# Shaping a minibinder against a diguanylate cyclase

Our target is a diguanylate cyclase, possibly just one domain of it, from an unclassified Pseudoalteromonas. The site lies mainly along one helix and its neighbouring loops, and our binder has 86 residues.

Target sequence: MNRHGFHQSVNKLDDKSGFLLIADINNFKSINDRFGHNIGDKVLHRVAQTLKEQVRGSDIVARYVGEKFVIFFPSQDSDQLKLISHRLICSVSALDFSDLNENLTQVTISVGLDKGSVEANHFELLYEKADTLLYKAKSSGKNQFIMGHLERVTV

Starting binder: MEREREREERRRRAREFLEEINKLTDKELRELLRKKSSKEKVELFLKLGQRMQKAHQDLKDDPDFDPREAAREMVDFTERYMRIER

Structure prediction before any mutation:
């Protein structure tokens, strides 16, 4: 599913509140530089398949731009999403790419997610919040998730 | 210098921790979680996962280390927890 399909799907939801997750493939430029864009495209495809397999049918998964994926969870249970986020990261890191090139030993993702609304007039803010958290996950060592703070913990 | 000795000691501790996790039975893990709140269970799981990741990092220079096997260990641990928590 692409960016357009993502927005079509969320616009059909009755309740547009939940969590937006943004995942990004670590060092993807290096994968393309080392192994070529044909292998890079196959990596994108396999990561996308893995993310889709690890979430529920009610969750909305899309490749949003480049090597960035978005997932909307119409669930507000932050504890469950921590478990799911960890599973997504581990499942991608466990993928076997040796059939593409024996030197492509591991691919990992970094993840940012935050709570909010995917309503059209709120989506950009939620996306920017999740993207900021993704950047922190990358700068803090990659291959991890950072979830937005929720309540009085941030104070 | 003593730096290689320190690295080997970290590797030994990492192997010991991973062995302890691998030896946990479903019954033992279920008992460890039994009296914990939902938040406490998730916190313990994430803490153990972080320690497993650190252990894998401490072993990355070991000639026998396989990063895909390490990732499979993380997936397996995660799936065990989610199954038992249900």
């Amino acid at each position: 599913m692409n960016r357009h399909g993502f927005h079509q799907s969320v616009n059909k939801l009755d309740d547009k509140s939940g969590f937006l997750l943004i995942a990004d493939i670590n060092n993807f430029k290096s994968i393309n530089d080392r192994f070529g864009h044909n292998i890079g495209d196959k990596v994108l495809h396999r990561v996308a398949q893995t993310l889709k397999e690890q979430v529920r049918g009610s969750d909305i998964v899309a490749r949003y731009v480049g090597e960035k994926f978005v997932i909307f969870f119409p669930s507000q249970d932050s504890d469950q999403l921590k478990l799911i986020s960890h599973r997504l990261i581990c499942s991608v890191s466990a993928l076997d790419f040796s059939d593409l090139n024996e030197n492509l030993t591991q691919v990992t993702i970094s993840v940012g997610l935050d709570k909010g609304s995917v309503e059209a007039n709120h989506f950009e803010l939620l996306y920017e919040k999740a993207d900021t958290l993704l950047y922190k996950a990358k700068s803090s060592g990659k291959n991890q998730f950072i979830m937005g703070h929720l309540e009085r913990v941030t104070v | 210098m003593e730096r290689e000795r320190e690295r080997e000691e970290r590797r030994r501790r990492a192997r010991e921790f991973l062995e302890e996790i691998n030896k946990l039975t479903d019954k033992e893990l279920r008992e460890l979680l039994r009296k914990k709140s939902s938040k406490e269970k998730v916190e313990l799981f994430l803490k153990l996962g972080q320690r497993m990741q650190k252990a894998h990092q401490d072993l990355k220079d070991d000639p026998d280390f396989d990063p895909r096997e390490a990732a499979r260990e993380m997936v397996d641990f995660t799936e065990r927890y989610m199954r038992i928590e249900r």

Every structure and binding outcome here is a computer prediction, with no laboratory measurement behind it.

The binder presents its third and fourth helices. From the third, Val42, Phe45 and Leu46 cover the target's Asp79, Lys82, Leu83 and His86. The fourth runs from the target's Asp96 and Gln106, past Cys90, to Leu83. We swap binder residues and compare each variant with the parent sequence, meaning the best design so far.

## Arg68 to Phe and Arg72 to Tyr

Predicted affinity decreases sharply. Arg68 forms a salt bridge with the target's Asp96, while Arg72 only grazes the target's Ala94. With the aromatic replacements, the binder finds no reliable placement. Losing the charge pair is a plausible cause, but we cannot separate the swaps.

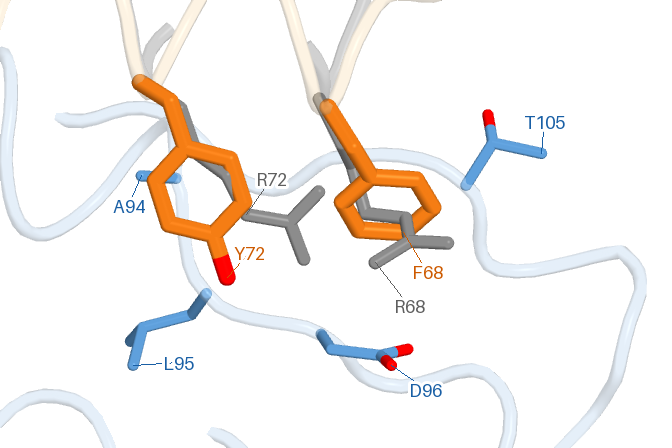
Arg68 to Phe and Arg72 to Tyr, overlaid on the parent's pose near Ala94 and Asp96, with old side chains gray, new ones orange and target residues blue. Dashes in these pictures mark polar contacts in a single prediction; some don't hold up in repeat predictions, and the text doesn't count them.

## Pro67 to Glu

Here predicted affinity decreases. The backbone at Pro67 hydrogen-bonds to the target's Gln106, which glutamate merely brushes. Proline's rigid ring may help position this end of the helix.

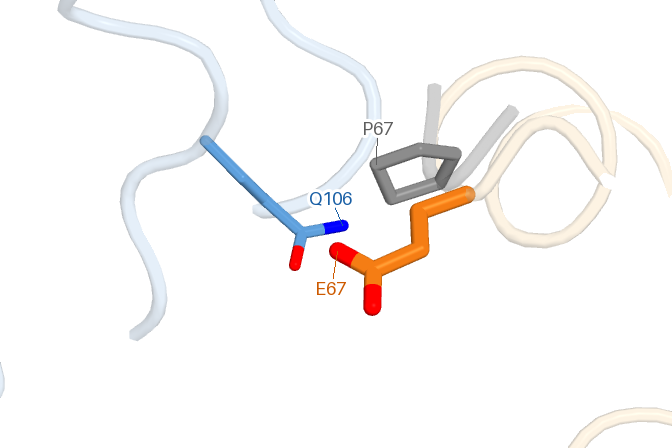
Pro67 to Glu beside the target's Gln106.

## Gly49 to Ala

This swap brings a large increase in predicted affinity. Glycine makes no lasting contact, whereas alanine lightly touches the target's His86, and the binder's Leu46 now rests against that histidine too. So little new contact suggests another contribution: alanine favors a helix much more than glycine does, and may steady this one. Ala49 joins the parent sequence.

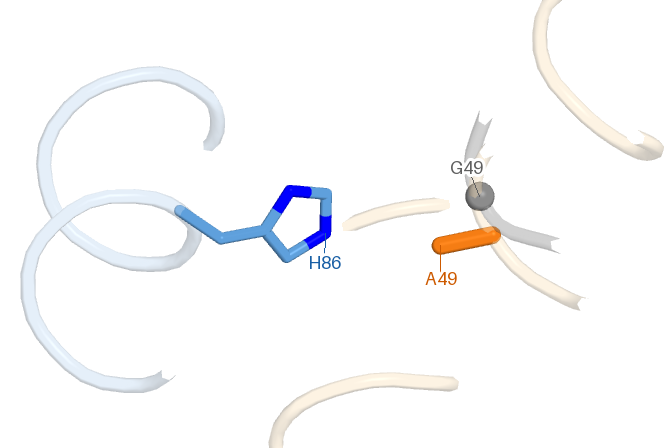
Gly49 to Ala near the target's His86.

## Tyr81 to Lys

Predicted affinity decreases steeply. Both side chains lie against the target's Leu83, so the contact itself survives. Its character changes, though: a flexible, charged lysine is probably a poorer cover for leucine than a broad aromatic ring.

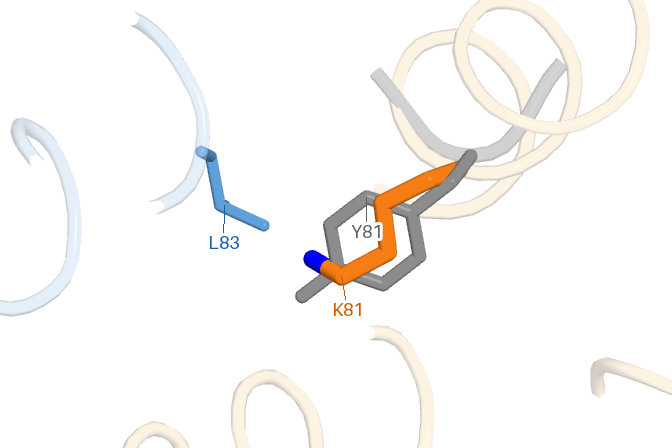
Tyr81 to Lys against the target's Leu83.

## Leu46 to Gln and Pro67 to Ile

Together, these swaps greatly decrease predicted affinity. In this parent, Leu46 sits against the target's Lys82 and His86, and Pro67 just reaches the target's Gln106. The variant's position is too uncertain to read contacts from. Making a hydrophobic contact polar could be responsible, as could removing the proline.

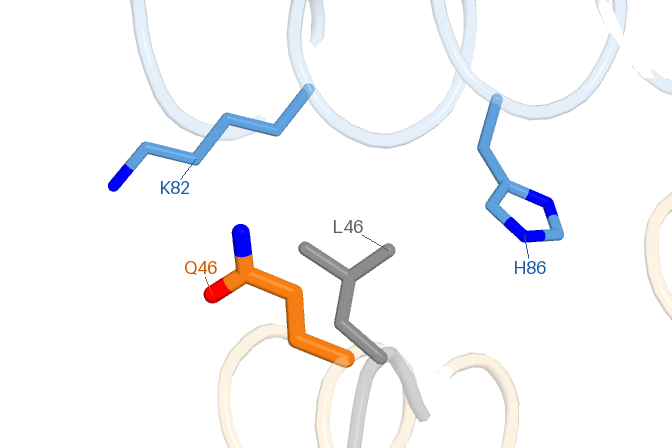
Leu46 to Gln with the target's Lys82 and His86.

## Arg68 to Val and Ala71 to Thr

We get a large decrease in predicted affinity, with no dependable docking arrangement. Valine cannot replace Arg68's salt bridge to the target's Asp96, and threonine adds a branch where Ala71 nestles against the target's Ser93 and Ala94. Both newcomers also suit helices less well, so either may contribute.

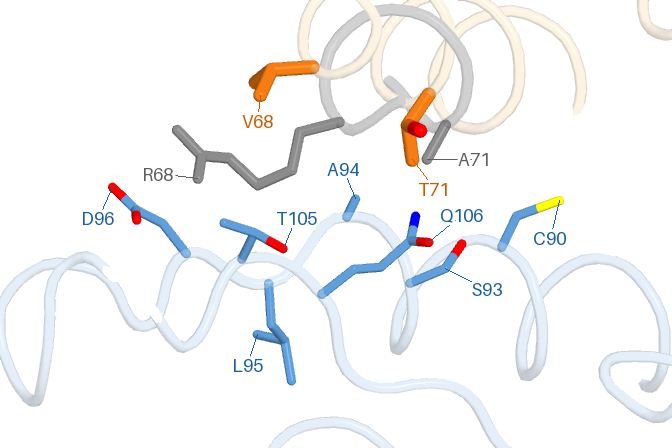
Arg68 to Val and Ala71 to Thr near the target's Ser93, Ala94 and Asp96.

## Thr78 to Gln and Met82 to Trp

Predicted affinity decreases heavily. Gln78 keeps threonine's hydrogen bond to the target's His86 and adds one to the backbone of Leu83. Trp82 retains methionine's contacts with the target's Leu83 and Arg87 and also reaches Gln80. However, the binder's Phe45 leaves His86. The extra bulk may disturb how the helices sit, a reminder that new contacts need not mean a better fit.

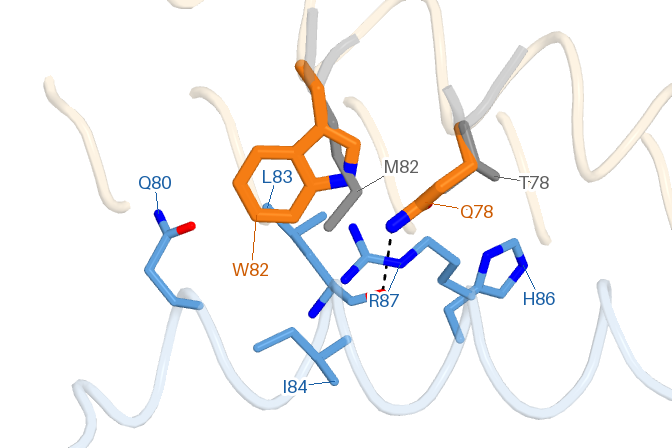
Thr78 to Gln and Met82 to Trp around the target's Gln80, Leu83, His86 and Arg87.

## Leu46 to Ala

With this swap alone, predicted affinity decreases greatly. Alanine falls short of the target's Lys82 and His86, and the binder's Tyr81 comes away from the target's Leu83. New contacts elsewhere, with the target's Ser91 and Gln80, do not compensate. Position 46 seems to need leucine's hydrophobic reach.

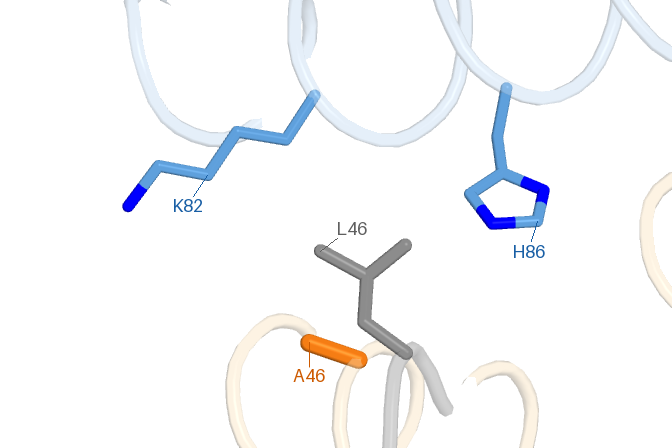
Leu46 to Ala facing the target's Lys82 and His86.

## Arg3 to Ser and Val75 to Leu

For this pair, predicted affinity increases. Position 3 stays clear of the target either way. Valine at 75 touches the target's Cys90, leucine extends to Ser91 as well, and the binder's Met74 now meets the target's His86. Fuller packing by leucine is the likelier explanation, although no variant isolates it. We carry both swaps forward.

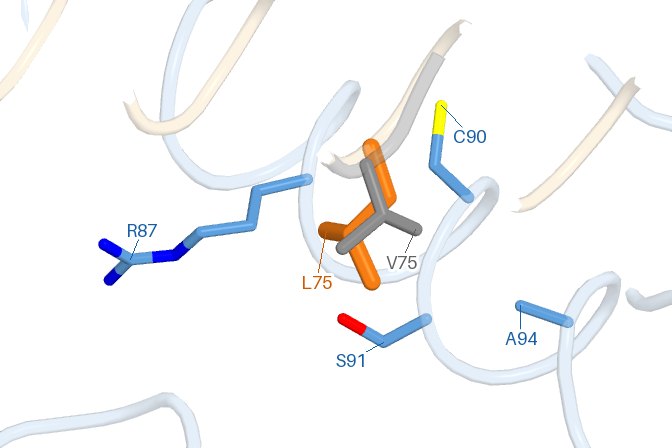
Val75 to Leu against the target's Cys90 and Ser91.

## Lys36 to Gly and Thr78 to Tyr

The result is a steep decrease in predicted affinity. Position 36, in a loop, has no stable target contact before or after. Tyr78 reaches the target's Leu83 but gives up threonine's hydrogen bond to His86, and the binder's Met82 loses the target's Leu83 and Arg87. The ring may crowd out its neighbour, though a looser loop could also matter.

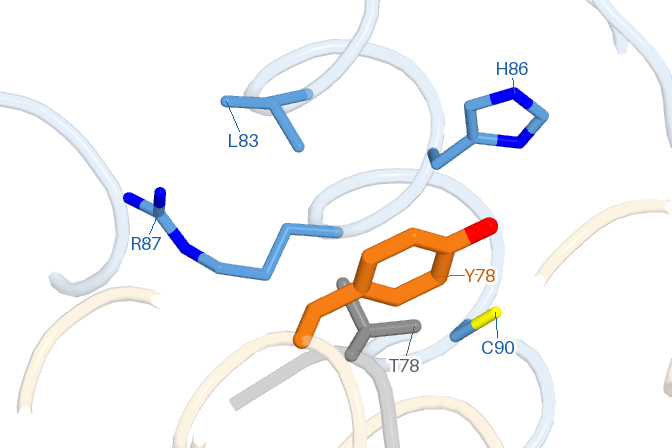
Thr78 to Tyr among the target's Leu83, His86 and Arg87.

## Lys39 to Glu

Predicted affinity hardly moves. We might expect repulsion from the target's Asp79, but lysine and glutamate both only skim it, so charge here seems to matter little. The parent sequence keeps Lys39.

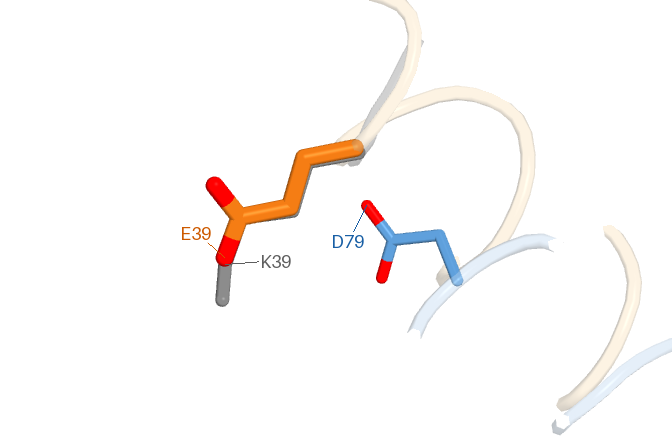
Lys39 to Glu near the target's Asp79.

## Ala71 to Lys

This variant decreases predicted affinity by a wide margin. Lysine keeps the target's Ala94 but trades Ser93 for Gln106. Around it, the binder's Pro67 loses its hydrogen bond to Gln106, Arg68 stops packing against Asp96, and Met74 leaves His86. The long side chain probably wedges apart surfaces that alanine lets approach closely.

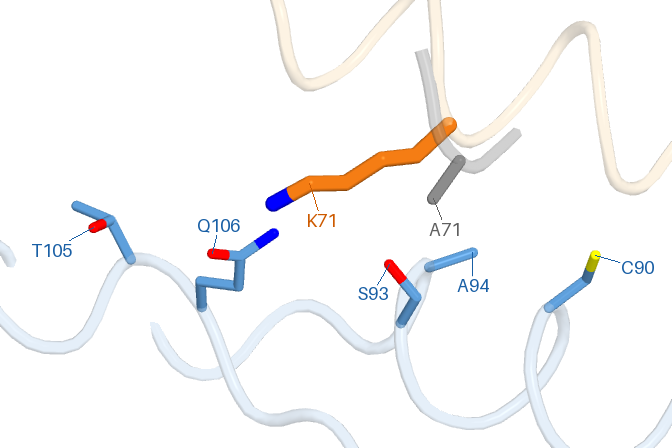
Ala71 to Lys by the target's Ser93, Ala94 and Gln106.

## Tyr81 to Phe

Removing the hydroxyl increases predicted affinity. The ring still covers the target's Leu83, and the binder's Glu85 gains a hydrogen bond to the target's Gln80. Taken with the lysine variant, this suggests that Leu83 prefers a nonpolar partner. Phe81 enters the parent sequence.

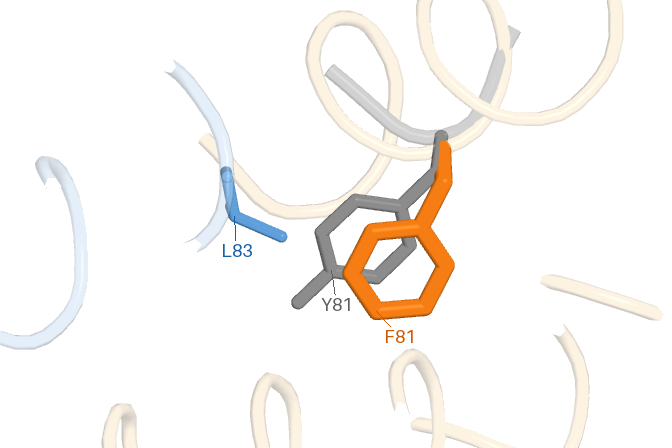
Tyr81 to Phe against the target's Leu83.

## Ala49 to Thr

Predicted affinity stays about level. Threonine presses more fully on the target's His86 than alanine does, while the binder's Leu46 slips off the target's Lys82. Better packing may be offset by that loss or by threonine's weaker helix preference. We keep Ala49.

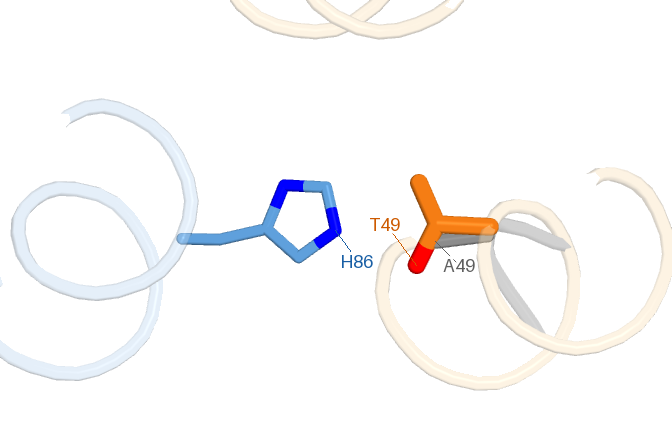
Ala49 to Thr beside the target's His86.

## Gln53 to Asn

We see essentially no change in predicted affinity. Glutamine grazes the target's Asn143, whereas asparagine meets its terminal Val155, and the binder's Leu46 again loses the target's Lys82. Position 53 looks peripheral, and Gln53 stays.

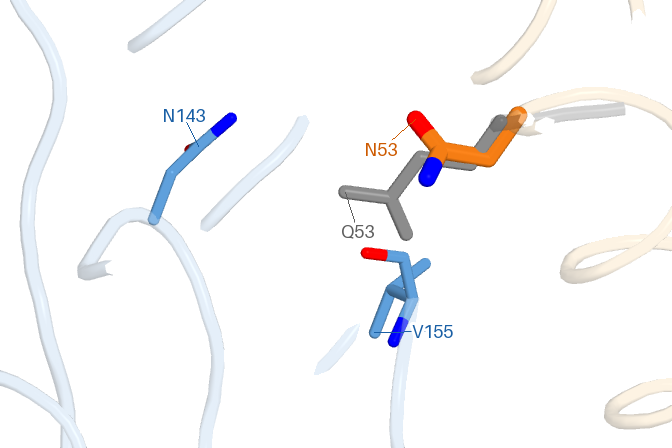
Gln53 to Asn with the target's Asn143 and Val155.

## The resulting design

The best design combines Arg3 to Ser, Gly49 to Ala, Val75 to Leu and Tyr81 to Phe. Its predicted affinity is far above the starting binder's, and its interface is modelled with confidence.

Final binder: MESEREREERRRRAREFLEEINKLTDKELRELLRKKSSKEKVELFLKLAQRMQKAHQDLKDDPDFDPREAAREMLDFTERFMRIER

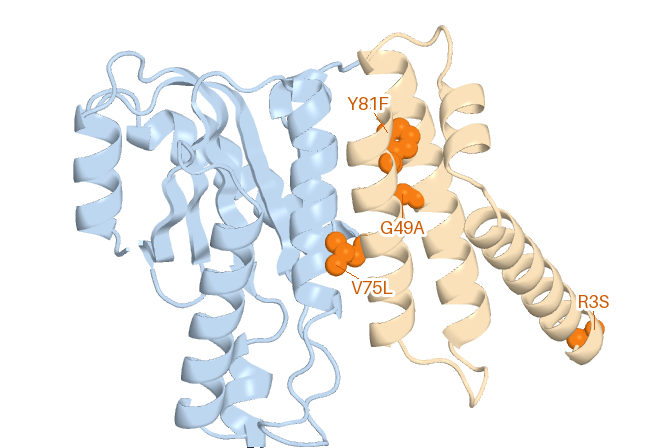
The final complex, with the target pale blue, the binder pale orange and side chains that differ from the start as orange spheres.

## What this target wants

The predictions favor a hydrophobic cover over the target's Lys82, Leu83 and His86, supplied by the binder's Val42, Phe45, Leu46, Phe81 and Met82. Met74 and Leu75 continue it over the target's Cys90 and Ser91. They favor alanine or threonine over glycine at binder position 49, and a small residue at 71.

The favored designs also keep Pro67 by the target's Gln106, Arg68 paired with its Asp96, and Thr78 hydrogen-bonded to its His86, although positions 68 and 78 change only alongside other swaps. Positions 39 and 53 appear tolerant.

The predictions argue against shrinking Leu46, placing lysine at 71 or 81, and putting glutamate at 67. Less certainly, they also discourage extra bulk at 78 and 82.